The target is a bacterial DUF4180 domain-containing protein.

Target sequence: MGINYNTENKKNFFFVKSHGKGDGLDEVSSYAREIAELCKKQGHCNRLIDETDRQYVMGEVLDLYKLANFFKTLDLSSFHIAIICPPKYIEHIRFLETTANNRGMNIKFFLESSSAEHWLL

Starting minibinder sequence: MSKELKEFFKQARELLKRSPNDKSLQKFLSLVQKVMKSGDKKAMREMIKLFSKYDKAYLKVKAQ

All structures and outcomes here come from comparing computed predictions, and none is measured.

Where does a binder with the swaps Glu4 to Ala and Ile48 to Pro land relative to the parent sequence, the best design so far? Below it, by prediction, so the starting design stays. In the parent, binder Glu4 rests against target Tyr65 and Asn69, and binder Ile48 against target Phe95. The variant cannot be placed reliably on the target. Alanine has less reach and proline tends to break helices, so either swap could be responsible.

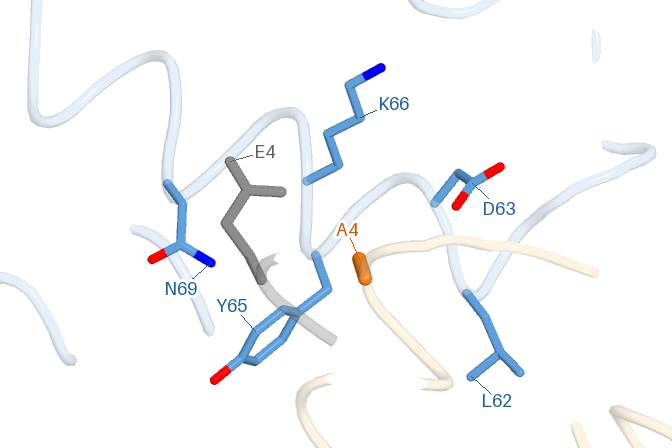
Glu4 to Ala, overlaid on the parent pose, with the old side chain gray, the new one orange, and target Leu62, Asp63, Tyr65, Lys66 and Asn69 blue. Dashes in these pictures mark polar contacts in a single prediction; only those that persist from model to model count as bonds in the text.

Is the Ser52 to Lys variant expected to keep, gain or lose binding? It is likely to lose binding. Ser52, on the binder's third helix, only grazes target Thr98 and Asn102, yet with lysine the binding pose becomes uncertain. A long, charged side chain may fit poorly there.

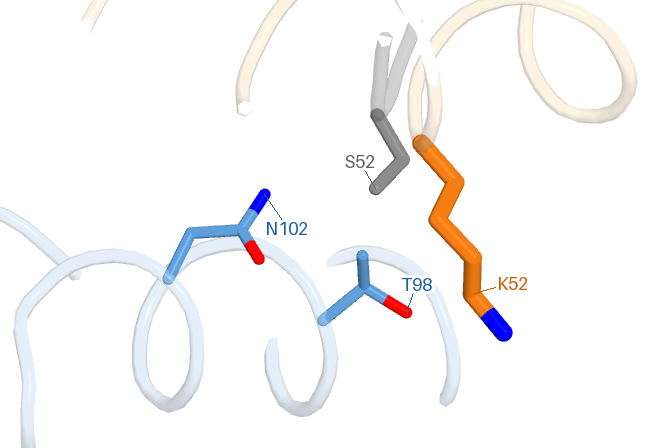
Ser52 to Lys, with target Thr98 and Asn102.

Does the variant with Ser2 to Lys and Phe51 to Leu bind less well than the parent sequence? Yes, it is predicted to. Binder Ser2 lies against target Lys66, and binder Phe51 meets target Tyr65, Phe95 and Thr99. The variant has no dependable pose. Repulsion between the lysines or loss of the ring could explain this.

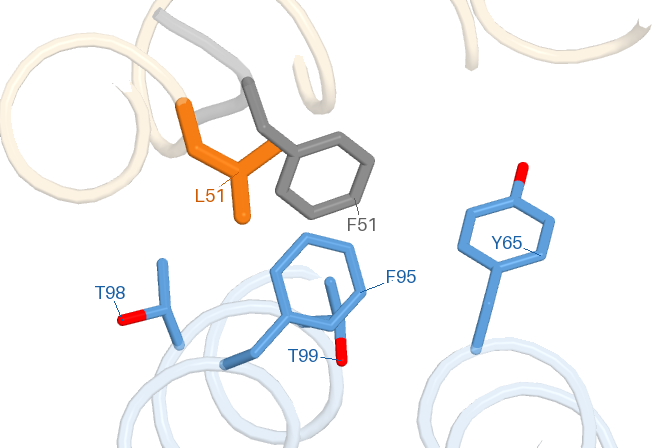
Phe51 to Leu, with target Tyr65, Phe95, Thr98 and Thr99.

What would you expect Phe51 to Ala and Asp55 to Arg to do to binding? They are predicted to weaken it. Binder Asp55 hydrogen-bonds to target Tyr65 and Asn102 and forms a salt bridge with target Arg103. Arginine would bring like charges together, while alanine removes most of the binder's packing surface at position 51. Either may be why no convincing complex emerges.

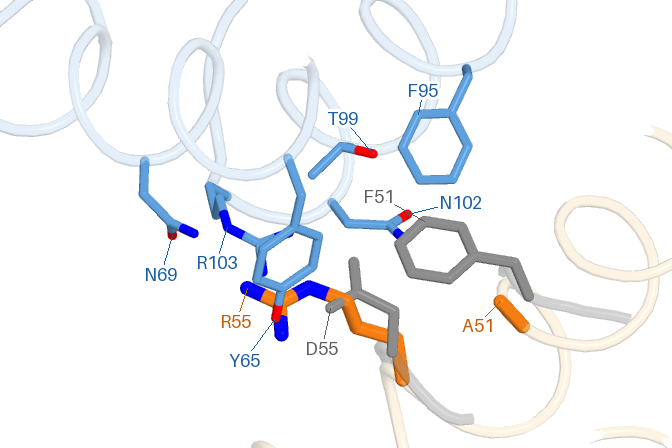
Asp55 to Arg and Phe51 to Ala, overlaid on the parent pose, with target Tyr65, Asn69, Phe95, Thr99, Asn102 and Arg103.

Do Phe8 to Asn and Lys56 to Pro reduce the binder's affinity? Yes, predicted affinity falls. Binder Phe8 brushes target Tyr65, and binder Lys56 leans on target Asn102, but the variant's placement is unclear. Both swaps might unsettle the binder's fold, one by removing a hydrophobic ring and the other by putting proline in a helix.

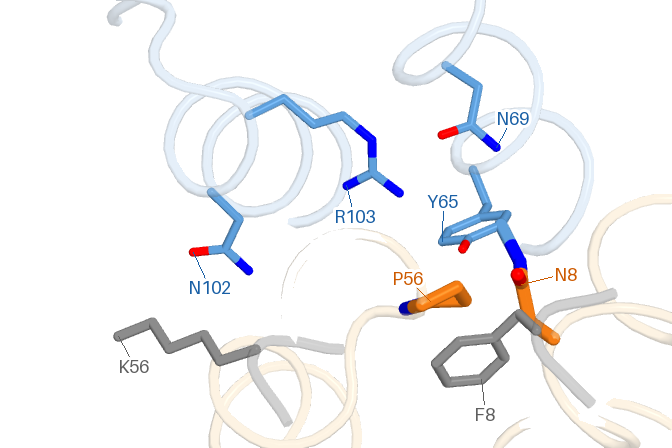
Phe8 to Asn and Lys56 to Pro, with target Tyr65, Asn69, Asn102 and Arg103.

Where does the variant with Leu5 to Ala and Ile48 to Lys land relative to the parent sequence? It is computed to fall below it. Binder Leu5 touches target Leu62 and Tyr65, and binder Ile48 touches target Phe95. Shortening one side chain and charging the other probably suits this hydrophobic patch poorly, though there is no trustworthy new pose to inspect.

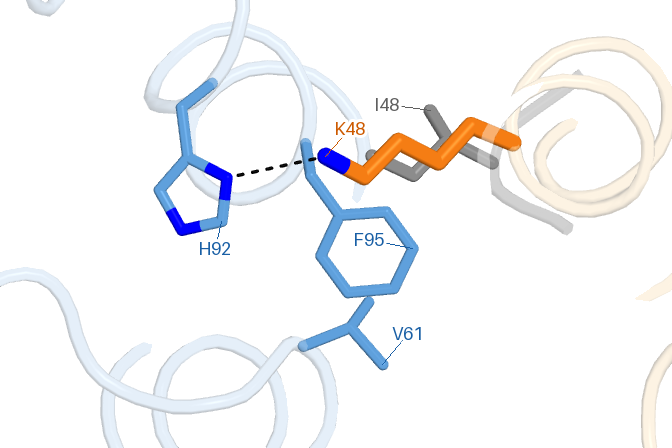
Ile48 to Lys, with target Val61, His92 and Phe95.

Is a binder with Phe51 to Leu and Asp55 to Phe expected to keep, gain or lose binding? It is expected to lose binding. Leucine offers target Tyr65 and Phe95 no ring, and phenylalanine cannot reproduce the aspartate's hydrogen bonds or its salt bridge to target Arg103. The pose becomes doubtful, and this trial cannot separate the two swaps.

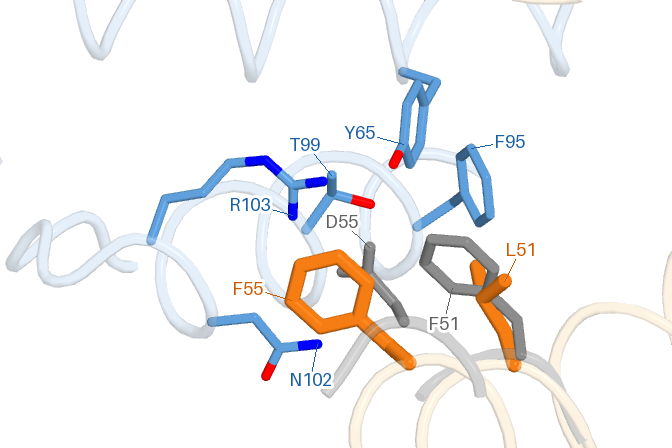
Asp55 to Phe and Phe51 to Leu, overlaid on the parent pose, with target Tyr65, Phe95, Thr99, Asn102 and Arg103.

Does the Phe51 to Tyr variant bind less well than the parent sequence? No, it is predicted to bind better, and Tyr51 is carried forward. The ring keeps its contacts with target Phe95 and Thr99, trades target Tyr65 for Thr98, and gains a hydrogen bond to Thr99. A ring bearing a hydroxyl plausibly suits this partly polar surface. Elsewhere, binder Lys41 now meets target His92, while binder Glu4 loses target Asn69.

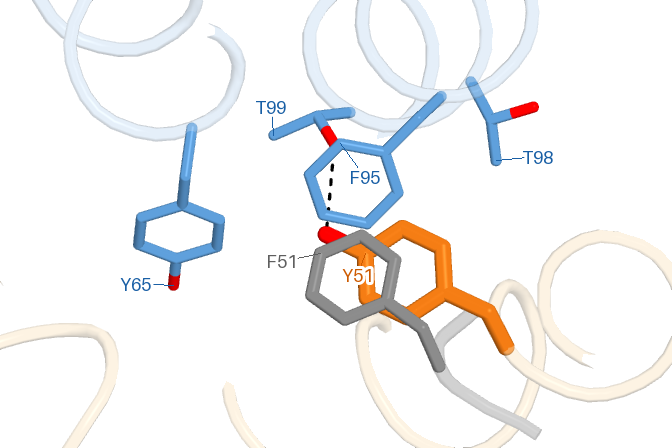
Phe51 to Tyr, with target Tyr65, Phe95, Thr98 and Thr99.

What would you expect Ser2 to Met and Glu4 to Phe to do to binding? They are predicted to weaken it. Binder Ser2 touches target Lys66, whereas methionine finds no lasting partner. Binder Glu4 only skims target Tyr65, whereas phenylalanine meets target Leu64 and Phe95 in a shifted pose. Binder Leu5 and Lys41 lose target Tyr65 and His92 respectively, which may outweigh the new packing.

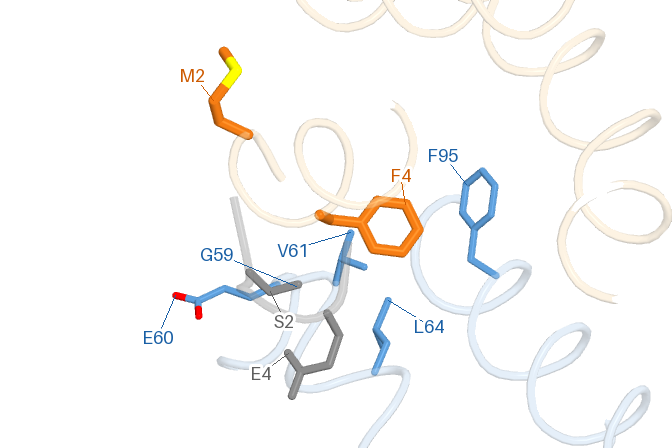
Glu4 to Phe and Ser2 to Met, with the parent overlaid on the new pose, and target Gly59, Glu60, Val61, Leu64 and Phe95.

Does Arg18 to His reduce the binder's affinity? Yes, predicted affinity drops sharply. Arg18, on the binder's first helix, has no consistent contact with the target, yet the histidine variant cannot be placed with confidence. The contacts do not explain this result.

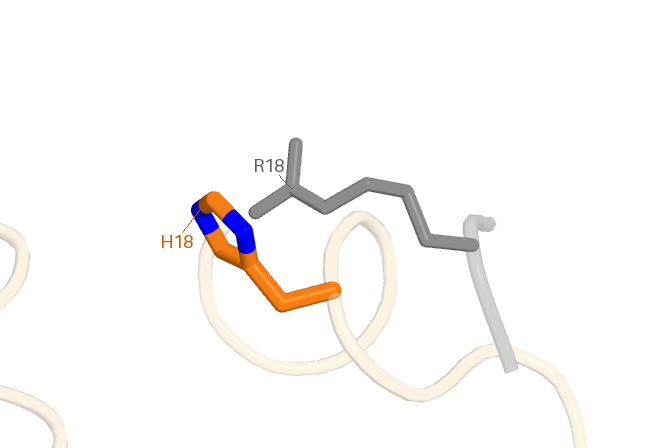
Arg18 to His, overlaid on the parent pose, with no target residue near enough to draw.

Where does the variant with Leu5 to Ala and Asp55 to Thr land relative to the parent sequence? Far below it, by prediction. No reliable pose remains. Alanine probably falls short of target Leu62 and Tyr65, which the leucine reaches. Uncharged threonine cannot keep the salt bridge to target Arg103 and may also miss the hydrogen bond to target Asn102.

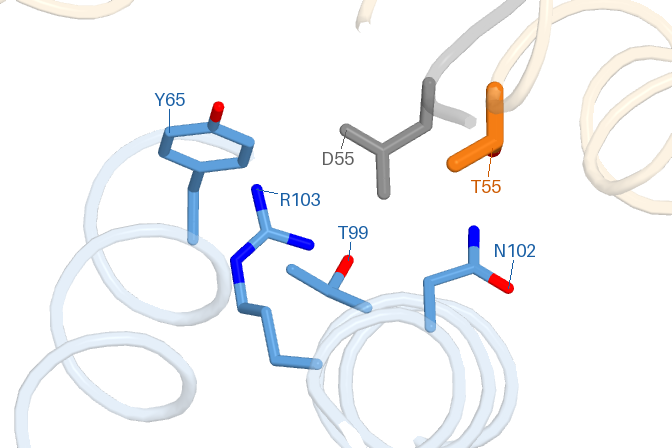
Asp55 to Thr, overlaid on the parent pose, with target Tyr65, Thr99, Asn102 and Arg103.

Is a binder with Lys56 to Glu and Leu59 to Gln expected to keep, gain or lose binding? It is expected to lose a great deal. Both original binder residues lie against target Asn102, and Leu59 also against target Arg103. The variant's arrangement is unresolved, but reversing a charge or making a hydrophobic side chain polar could disturb that packing.

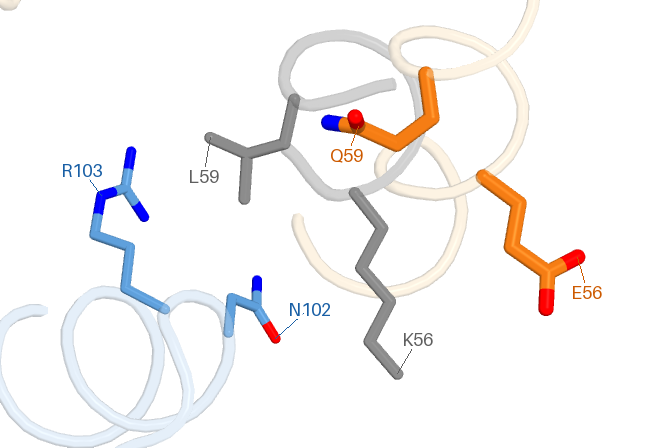
Leu59 to Gln and Lys56 to Glu, overlaid on the parent pose, with target Asn102 and Arg103.

Does the variant with Asp55 to Tyr and Lys56 to Tyr bind less well than the parent sequence? Yes, far less well in the prediction. Two bulky rings replace the binder residues that engage target Asn102, and the negative charge paired with target Arg103 disappears. Crowding or the missing salt bridge may account for the lack of a credible pose.

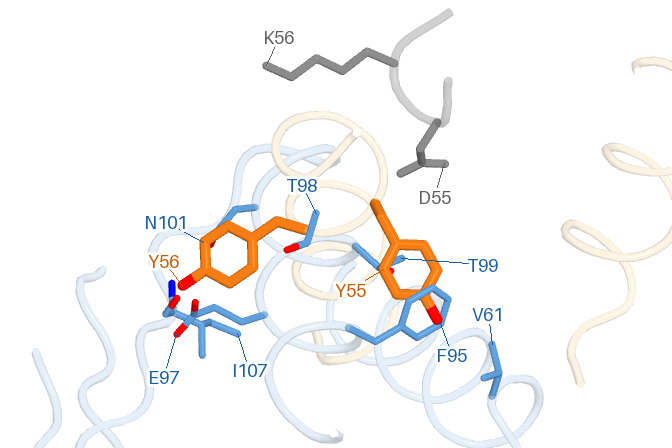
Asp55 to Tyr and Lys56 to Tyr, overlaid on the parent pose, with target Val61, Phe95, Glu97, Thr98, Thr99, Asn101 and Ile107.

What would you expect Gln26 to Met to do to binding? It is predicted to weaken it. Neither side chain at this position on the binder's second helix keeps in touch with the target. Binder Lys41 loses its contact with target His92, but the link to the swap is unclear.

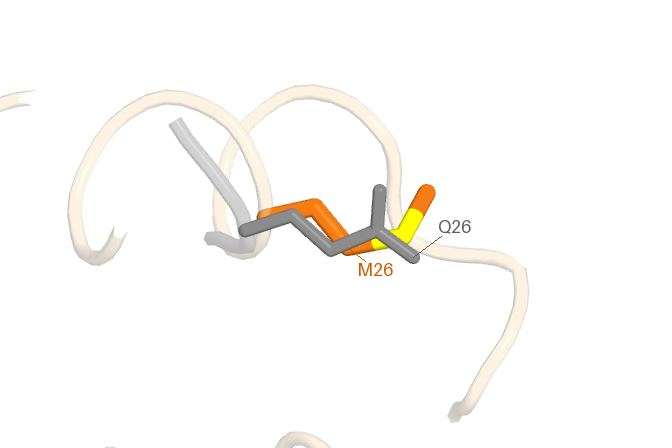
Gln26 to Met, with no target residue near enough to draw.

Do Leu5 to Phe and Tyr51 to Ile reduce the binder's affinity? No, they raise predicted affinity greatly, and both enter the parent sequence. Binder Phe5 keeps the leucine's contacts with target Leu62 and Tyr65 and also reaches target Phe95. Binder Ile51 retains Phe95 but gives up target Thr98 and Thr99, including the hydrogen bond. Binder Val35 and Met47 gain target Leu62, and binder Glu4 settles against target Tyr65, while binder Lys41 loses target His92. The larger residue at 5 and the smaller one at 51 may together allow a closer fit, though neither is tested alone.

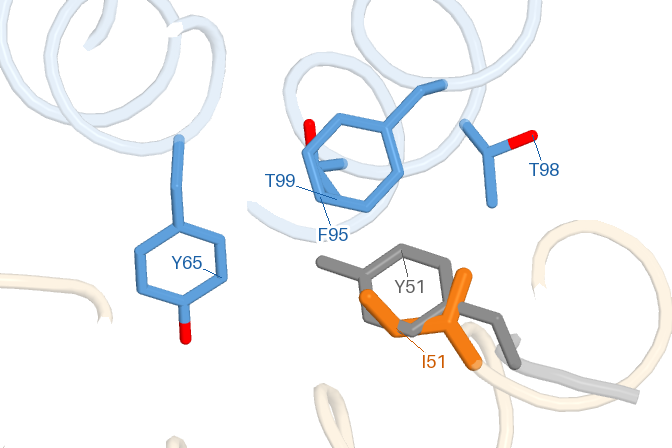
Tyr51 to Ile, with target Tyr65, Phe95, Thr98 and Thr99.

Where does the variant with Leu25 to Met and Ile51 to Tyr land relative to the parent sequence? It is computed to fall far below it. Binder position 25 has no regular target partner before or after. Where binder Ile51 meets only target Phe95, tyrosine adds target Tyr65, Thr98 and Thr99, hydrogen-bonding to the last. However, binder Val35 and Asp55 lose their packing against target Leu62 and Tyr65 respectively, and binder Ser52 loses a backbone hydrogen bond to target Asn102. Tyrosine may be too bulky once the binder has Phe5, although Met25 could also contribute.

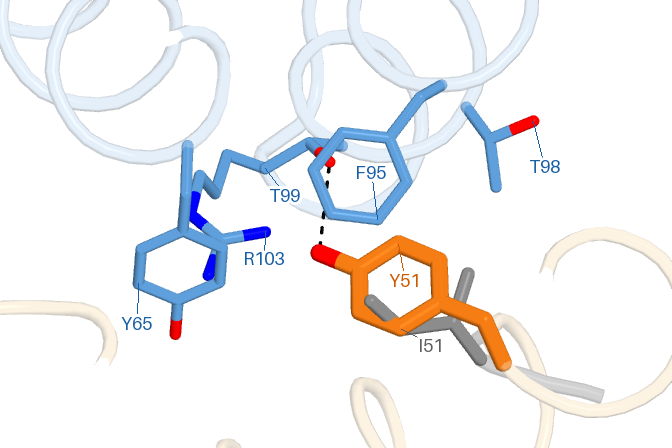
Ile51 to Tyr, with target Tyr65, Phe95, Thr98, Thr99 and Arg103.

Is the Phe8 to Tyr variant expected to keep, gain or lose binding? A large loss is expected. Binder Phe8 sits against target Tyr65, and adding a single hydroxyl leaves the pose in doubt. That group may lack either room or a hydrogen-bonding partner.

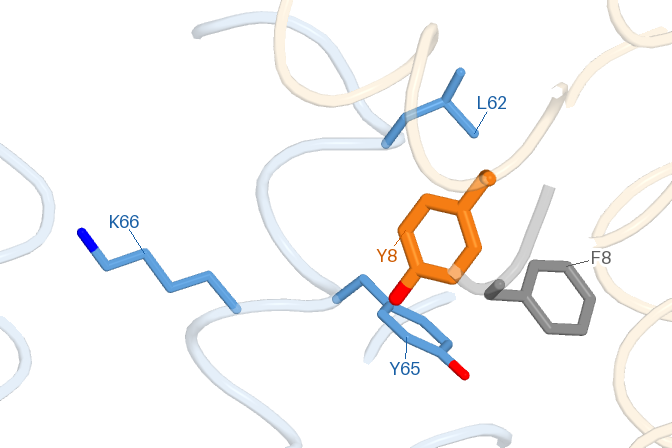
Phe8 to Tyr, overlaid on the parent pose, with target Leu62, Tyr65 and Lys66.

The best design overall differs from the start by Leu5 to Phe and Phe51 to Ile, and is predicted to bind far better.

Final sequence: MSKEFKEFFKQARELLKRSPNDKSLQKFLSLVQKVMKSGDKKAMREMIKLISKYDKAYLKVKAQ

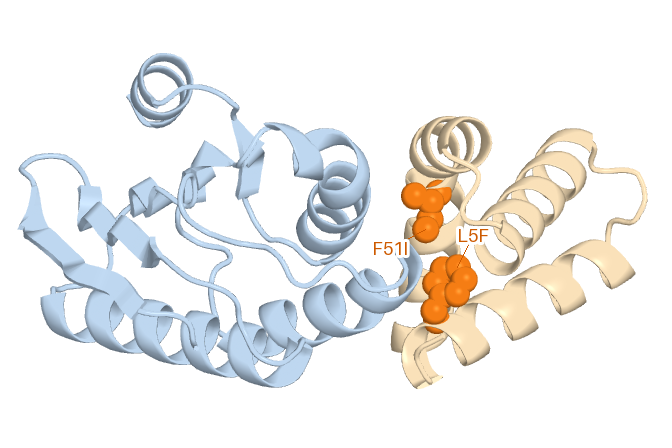
The whole final complex, with the target pale blue, the binder pale orange, and the changed binder side chains, Phe5 and Ile51, as orange spheres.

The predictions favor a binder that covers target Leu62, Tyr65 and Phe95 with hydrophobic side chains. On the binder, these are aromatic Phe5 and Phe8 in the first helix, Val35 and Met36 in the second, and Met47, Ile48 and Ile51 in the third. Binder Met44 extends the patch to target Val61 and His92. Binder positions 5 and 51 seem best chosen together: Tyr51 improves on phenylalanine alongside Leu5, but Phe5 with compact Ile51 fares much better.

Beside this patch, the predictions favor short polar side chains. Binder Asp55 pairs with target Arg103 and hydrogen-bonds to target Tyr65 and Asn102, and binder Ser52 also bonds to Asn102. Binder Lys56 and Leu59 add packing there. Further support comes from binder Ser2 at target Asp63 and Lys66, binder Glu4 at target Tyr65 and Lys66, and a salt bridge from binder Arg45 to target Glu91.

Single swaps argue against Lys52 and Tyr8 in the binder, and against His18 and Met26 away from the interface. Paired swaps suggest, less directly, avoiding proline in the third helix, alanine at position 5 and loss of the aspartate at 55.